Q: An arginine juts from a helix of the target, the glutaredoxin-like domain (DUF836) of Corynebacterium kutscheri, at the site where a nanobody is modelled to bind.

The target sequence is: MQHIVELMVRETCGSCKRIAEQIRPVIKQYNAIFIIRDVDLDPALSSEFGDRVPVIVVDGEEFACWEVDNNELAQALL

The starting nanobody is: QVQLQESGGGLVQAGGSLRLSCAASGTGLRIEEMGWYRQAPGKEREFVAAIESDGITTYADSVKGRFTISRDNAKNTVYLQMNSLKPEDTAVYYCAVIATPGGSPVLRSYWGQGTQVTVSS

Computed backbone of the complex, before any changes:
């Protein structure tokens, strides 16, 4: 199954780049689709995620916010 | 604004080759990763290949040994050399880029419009 990982970010997010770089290797290891979305480009995303970025969403369901365990993410991408 | 321009798609017979190109442009654009995804009729979009700014490459198992990704950092352009093409490679191929625009510290994904690749038997 081809998994989709979305990372919700915004310009003012201090940790978003670190989280993106942390999870990118795991996502590539499992050949998942990675999409980094700027929540301020979509009012629905800004409303749902904007106060909690970075948010990691796997296959449409929120997986983690602020920090993420790469081993847990890997298990979700099996 | 970040813009991606794909080219090189078309119709080819099985066993043939195509080379896709995608040029990224934008003020102050710093590109961390460039890649290719594809979507066949009636299927979900899938990962094909990616290349990082330092040259590290990743390939989907279905294309290993047949496809080669490369990039020209001076032109902000990614290429996909597709050899030994099969009918199952028929899809719209999308360029995707992970980058920071305009000096932003935050990475974002950008997608092209797609280019059709059709492999006839």
């Amino acid at each position: 199954m081809q998994h989709i990982v979305e990372l919700m970010v915004r310009e003012t997010c201090g940790s978003c780049k670190r989280i993106a770089e942390q999870i990118r290797p795991v996502i590539k290891q499992y050949n998942a689709i990675f999409i980094i979305r700027d929540v301020d480009l979509d009012p629905a995303l800004s409303s749902e995620f904007g106060d909690r970025v970075p948010v990691i969403v796997v296959d449409g369901e929120e997986f983690a916010c602020w920090e993420v365990d790469n081993n847990e993410l890997a298990q979700a991408l099996l | 604004q970040v813009q991606l321009q794909e080219s090189g798609g078309g119709l080819v017979q099985a066993g043939g080759s195509l080379r896709l190109s995608c040029a990224a442009s934008g003020t102050g654009l710093r590109i961390e990763e460039m890649g290719w995804y594809r979507q066949a009729p009636g299927k979900e979009r899938e990962f094909v290949a990616a290349i990082e700014s330092d040259g590290i490459t990743t390939y989907a198992d279905s294309v290993k040994g047949r496809f080669t990704i490369s990039r020209d950092n001076a032109k902000n352009t990614v290429y996909l050399q597709m050899n030994s093409l099969k009918p199952e490679d028929t899809a719209v191929y999308y360029c995707a880029v992970i980058a920071t625009p305009g000096g932003s510290p935050v990475l974002r994904s950008y997608w092209g419009q797609g280019t059709q690749v059709t492999v006839s038997s």

Numbering each chain sequentially, with no antibody scheme, that arginine is R24. How does the binder sit around it?

A: Target R24 and nearby K28 form salt bridges with binder E33 and E52. Beside that helix runs a hydrophobic target strand, I33 to I36, covered by the binder's framework residues Y37, R45 and W111 and CDR3 residues I98 and S109. CDR3 also reaches the target's acidic E11 and D38. All structures and outcomes here come from computation, not experiment.

Q: Up, down or flat: binding after the binder mutation T100S?

A: Sharply down, by prediction. Neither threonine nor serine at this CDR3 position keeps a contact with the target, so the contacts don't explain the drop. The starting sequence remains the working design.

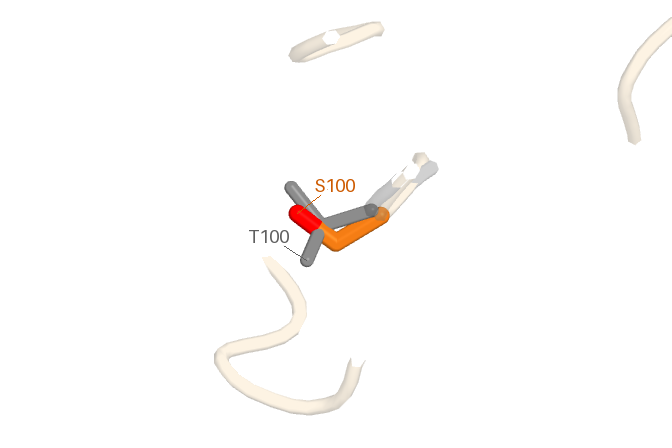
Binder T100S is shown with the old side chain gray and the new one orange, while target residues, blue in these close-ups, are too distant to appear. These views use one predicted model apiece and draw its polar contacts as dashes; the description keeps to bonds found in a majority of the models.

Q: Does E52D weaken binding?

A: Yes, predicted binding is much weaker. In CDR2, E52 pairs with target R24 and K28, whereas aspartate reaches only K28. The charge is the same, so the shorter side chain probably leaves R24 less well compensated.

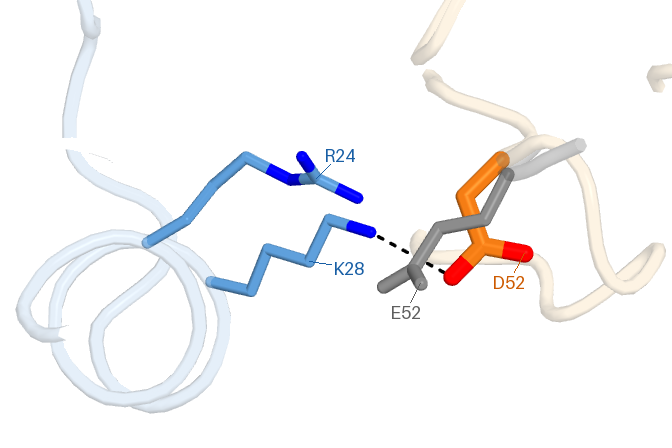
Binder E52D is shown with target R24 and K28.

Q: How does G103S alter the way the binder recognises the target?

A: Modelled recognition worsens greatly. This CDR3 position has no lasting target contact before or after. Glycine may permit a loop shape that serine disfavors, but the contacts give no answer.

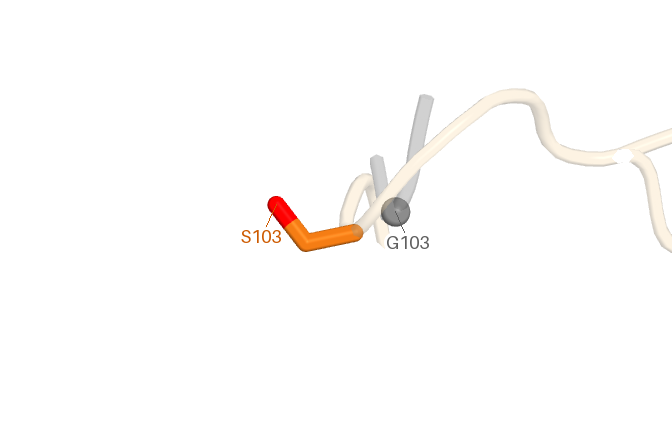
Binder G103S is shown, with no target residue near enough to draw.

Q: Is binding lower or higher after S104V?

A: Far lower in the prediction. S104 in CDR3 hydrogen-bonds to target E11, and with valine the binder cannot be placed reliably. Valine removes the hydroxyl and adds a branch next to the backbone, either of which might unsettle the loop.

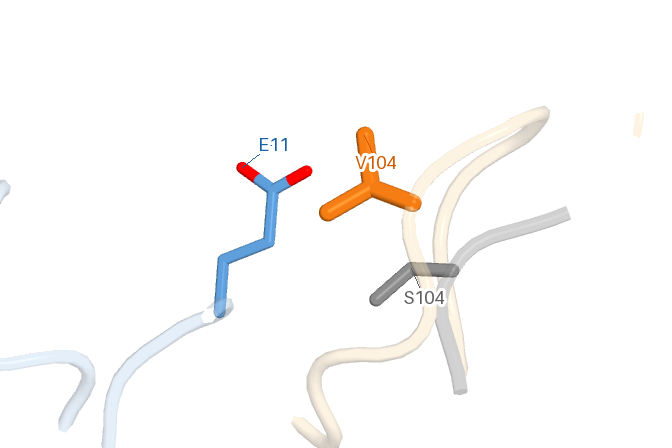
Binder S104V is shown with target E11.

Q: If the binder carried E52Y/T58D/S104Y, would its binding get stronger?

A: No, it is expected to weaken severely. The design replaces the acid facing target R24 and K28, a CDR2 threonine resting against K28, and the serine bonded to target E11. No dependable complex emerges, and the blame cannot be divided among the mutations.

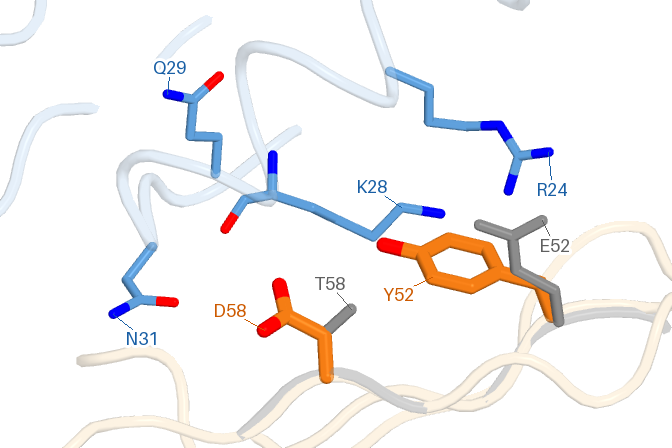
Binder E52Y and T58D are overlaid on the earlier pose, with target R24, K28, Q29 and N31.

Q: Does binding go up, down or stay flat with G28F/I56T/I98D?

A: Up, as computed, and this becomes the working design. Binder I98 lay against target F34 and I36; D98 keeps I36 and now meets R24, forming a salt bridge. Binder positions 28 in CDR1 and 56 in CDR2 make no persistent contact either way.

Elsewhere, binder E32 gains a salt bridge to target K17, and binder A50 and L107 settle against target K28 and I36 respectively. Binder E52 loses its salt bridges and S104 its hydrogen bond. D98 plausibly takes over from E52 at the arginine, though this design alone cannot credit any single mutation.

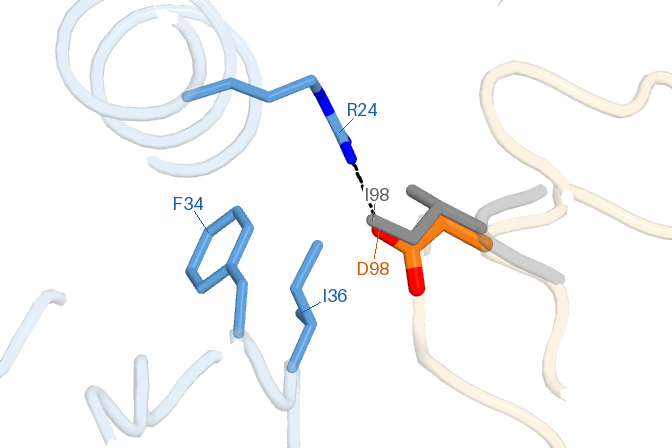
Binder I98D is shown with target R24, F34 and I36.

Q: Does Y59D/D98F/V106Y weaken binding?

A: Yes, heavily, the prediction says. In the working design, binder Y59 in CDR2 grazes target N31, D98 pairs with target R24, and V106 in CDR3 lies against target E11 and D38. The mutant has no trustworthy placement. Losing the acid at 98 or crowding the loop with aromatic rings could each contribute.

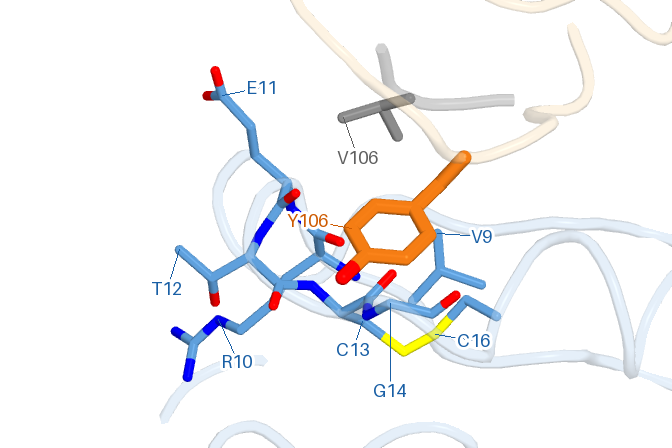
Binder V106Y is overlaid on the earlier pose, near target residues including V9, E11 and C13.

Q: What does E32D do to recognition of the target?

A: Predicted recognition becomes much worse. E32 in CDR1 has a salt bridge to target K17; the shorter D32 lacks it and sits near the like-charged target E21. Binder A50 also leaves target K28. Repulsion may play a part, but the starting E32 is near E21 too, so that explanation is incomplete.

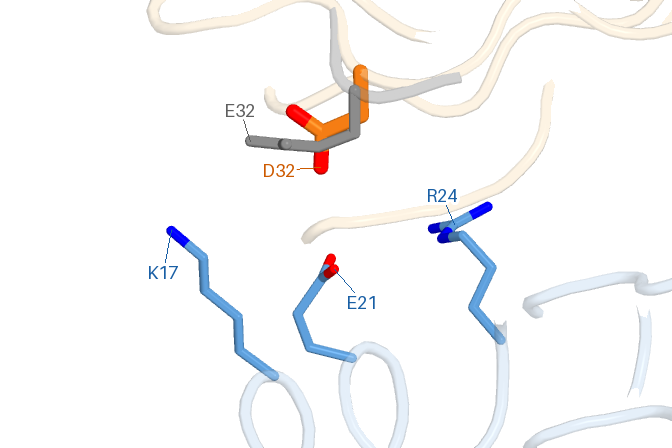
Binder E32D is shown with target K17, E21 and R24.

Q: With E32D/E52K/S109K, is binding lower or higher?

A: Much lower, as modelled, with no clear bound arrangement. Besides repeating E32D, the design puts a positive charge where binder E52 only brushes target R24 and K28. It also replaces binder S109, which nestles against target I35 and I36 and hydrogen-bonds to the I36 backbone. Any of these could hurt.

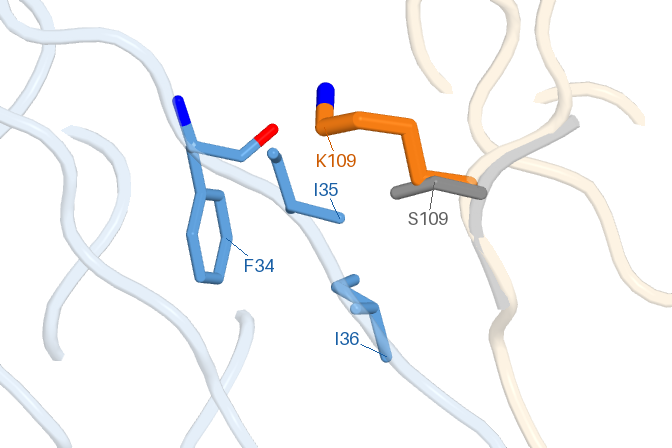
Binder S109K is overlaid on the earlier pose, with target F34, I35 and I36.

Q: Would T56D/D98I/V106P make binding stronger?

A: No, computed binding falls steeply, and the binder's position becomes uncertain. Binder T56 has no regular partner to lose, but D98I removes the salt bridge to target R24, and V106P constrains the backbone beside target E11 and D38. Their separate effects are unknown.

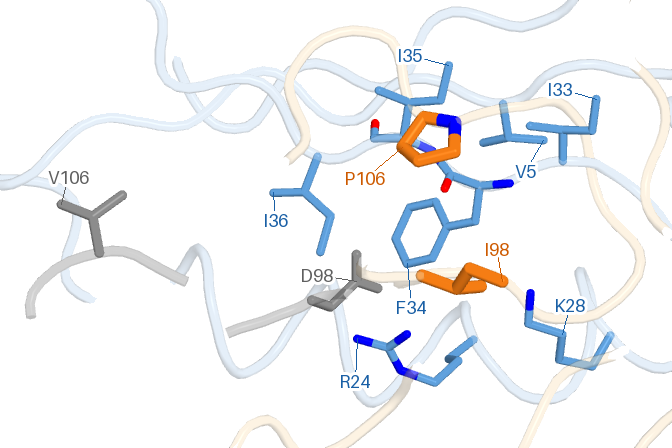
Binder V106P and D98I are overlaid on the earlier pose, with target residues including R24, F34 and I36.

Q: Up, down or flat: T100S on the present working design?

A: Up, by prediction, and it is carried forward. Position 100 still holds no target contact. Binder S104 regains its hydrogen bond to target E11 and binder R108 rests against target D38, while binder E32 and L107 lose target K17 and I36 respectively. The effect may pass through loop shape. Since this mutation badly hurts the starting design, its value appears to depend on the surrounding sequence.

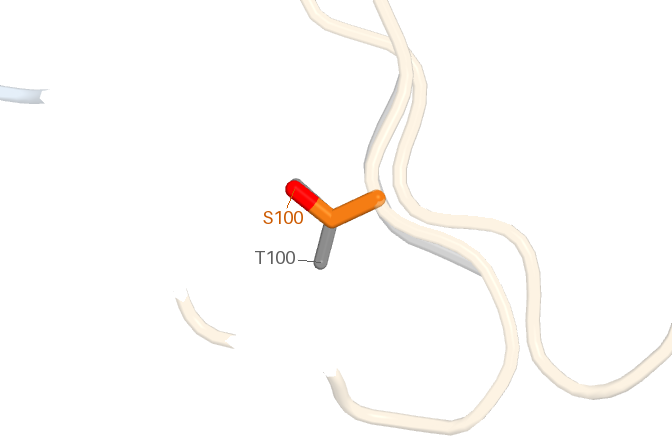
Binder T100S is shown, with no target residue within drawing range.

Q: Does D98I alone weaken binding?

A: Yes, predicted binding drops a long way, and no reliable complex remains. Isoleucine cannot reproduce the salt bridge from binder D98 to target R24. This isolates position 98: although the starting design accommodates isoleucine, the working design seems to depend on the aspartate.

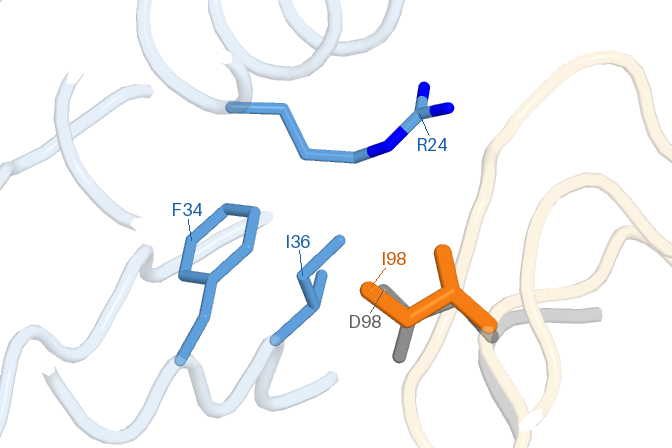
Binder D98I is shown with target R24, F34 and I36.

Q: How does S109D change recognition?

A: It worsens markedly in the model, leaving the new contacts unresolved. Binder S109 holds the backbone of target I36 through both its own backbone and its hydroxyl. Aspartate's side chain cannot normally donate a hydrogen bond, and its charge probably suits this hydrophobic strand poorly.

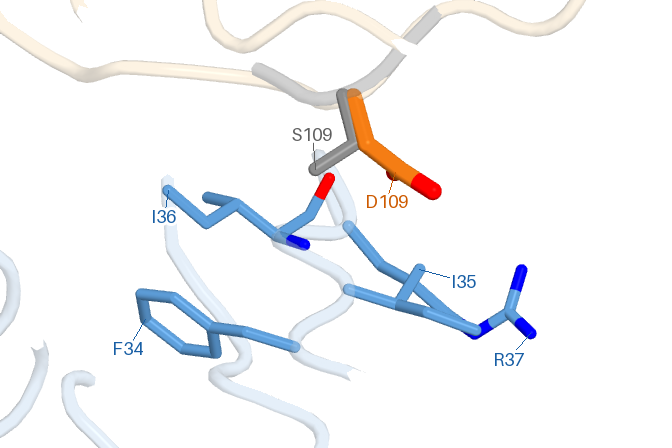
Binder S109D is overlaid on the earlier pose, with target F34, I35, I36 and R37.

Q: Is binding lower or higher after P101L?

A: Higher, as predicted, so L101 joins the working design. Neither residue at this CDR3 position stays in touch with the target, and the only contact change is that binder R108 loses its salt bridge to target E11. That doesn't explain a gain, though removing proline may let the loop relax.

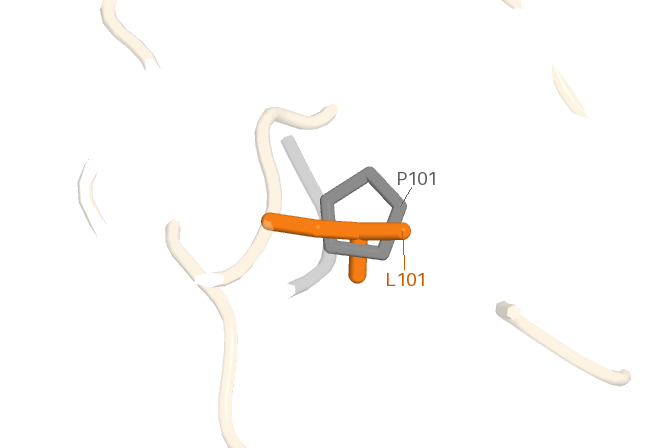
Binder P101L is shown, with no target residue close enough to include.

Q: If the binder carried R108P, would it bind more strongly?

A: No, it is expected to bind far more weakly, with no well-defined placement. Binder R108 lies against target D38 and forms a salt bridge with it. Proline gives up that charge and may also distort the backbone where neighbouring binder S109 pairs with the target strand.

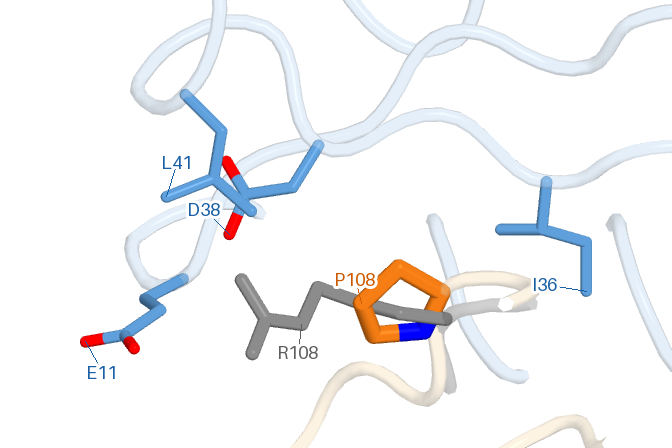
Binder R108P is shown with target E11, I36, D38 and L41.

Q: And binding after S109R: up, down or flat?

A: Far down, by computation. The serine's snug fit against target I35 and I36 gives way to an uncertain complex. With both aspartate and arginine faring badly, the likely need is for serine's small size or hydroxyl.

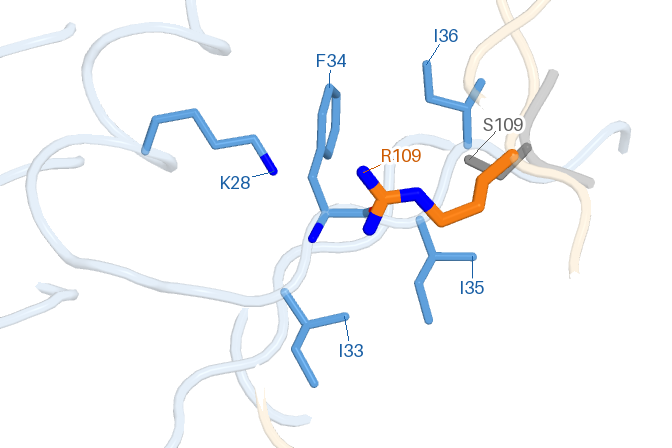
Binder S109R is overlaid on the earlier pose, with target K28 and I33 to I36.

Q: Does D98L/V106P/S109N weaken binding?

A: Yes, the predicted loss is large, and no convincing arrangement is found. The mutations disturb the salt bridge to target R24, the valine's contact with target V9 and E11, and the serine's fit at target I36. Leucine's lack of charge may matter, but no mutation can be singled out.

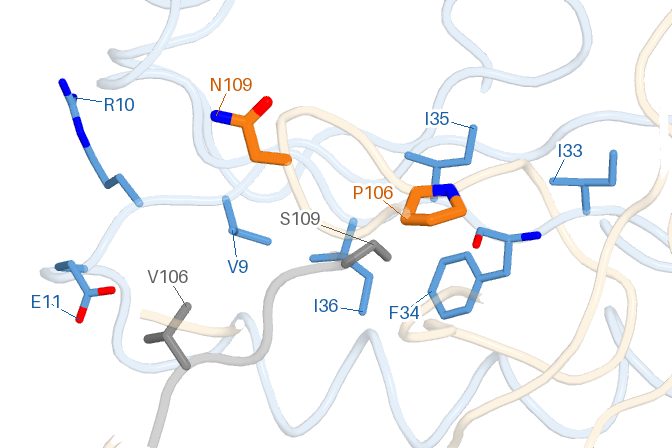
Binder V106P and S109N are overlaid on the earlier pose, with target residues including V9, E11, I35 and I36.

Q: How does D98Y affect recognition?

A: Modelled recognition is far poorer, and the tyrosine's contacts cannot be assigned. An aromatic ring can stack on arginine, but here it apparently cannot stand in for a compact acid between target R24 and I36.

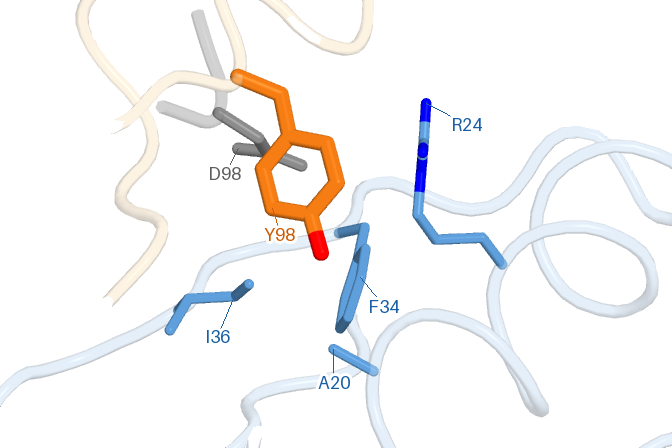
Binder D98Y is shown with target A20, R24, F34 and I36.

Q: Is binding lower or higher with Y59I?

A: Neither; it is predicted to be essentially the same. Tyrosine and isoleucine both just skim target N31, which suggests that little rests on this side chain. The working design keeps Y59.

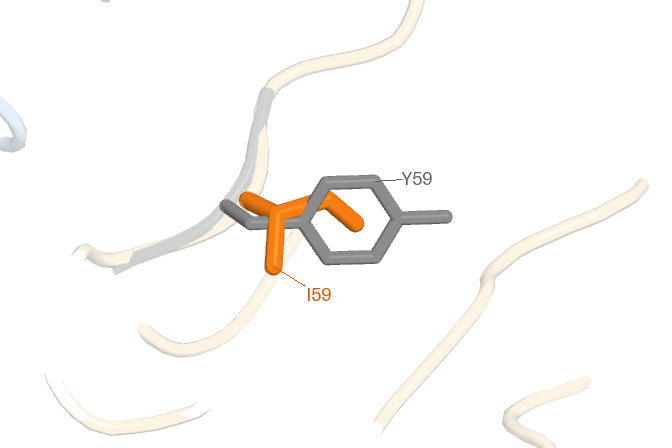
Binder Y59I is shown, with no target residue sufficiently close to draw.

Q: Which design comes out best overall?

A: The one carrying G28F/I56T/I98D/T100S/P101L. Its predicted binding is far better than the starting design's, and its interface is modelled with confidence.

Its sequence is: QVQLQESGGGLVQAGGSLRLSCAASGTFLRIEEMGWYRQAPGKEREFVAAIESDGTTTYADSVKGRFTISRDNAKNTVYLQMNSLKPEDTAVYYCAVDASLGGSPVLRSYWGQGTQVTVSS

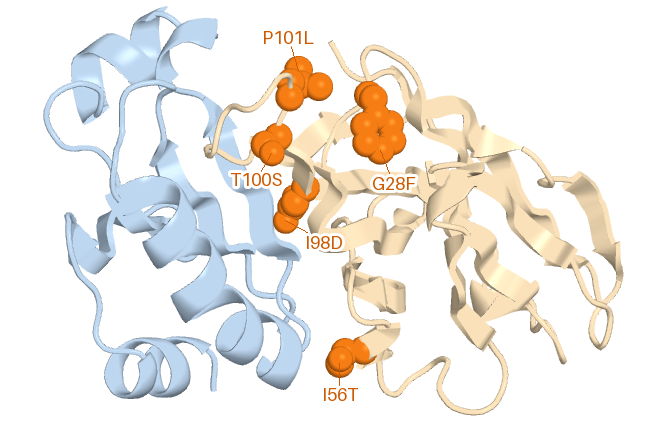
The whole final complex is shown with the target pale blue, the binder pale orange and the side chains that differ from the start as orange spheres.

Q: What does this target want from a binder?

A: The predictions favor acids facing its basic helix: binder E33 at target R24 and K28, and a compact aspartate at binder 98 beside R24. Along target I33 to I36, they favor close cover from binder Y37, R45 and W111, with a small serine at 109 hydrogen-bonding to the strand's backbone. At the acidic edge, they favor keeping binder R108 against target D38, binder S104 at target E11, and binder V106 against target V9 and E11, although that valine is never mutated alone.

They disfavor hydrophobic or aromatic replacements for binder D98, charged or bulky residues at 109, proline at 108 and, in the backgrounds tried, valine at 104, serine at 103 or shortening E32 or E52. Serine at 100 and leucine at 101 are favored in this design without steadily touching the target, so such loop positions are best judged in the sequence that will carry them.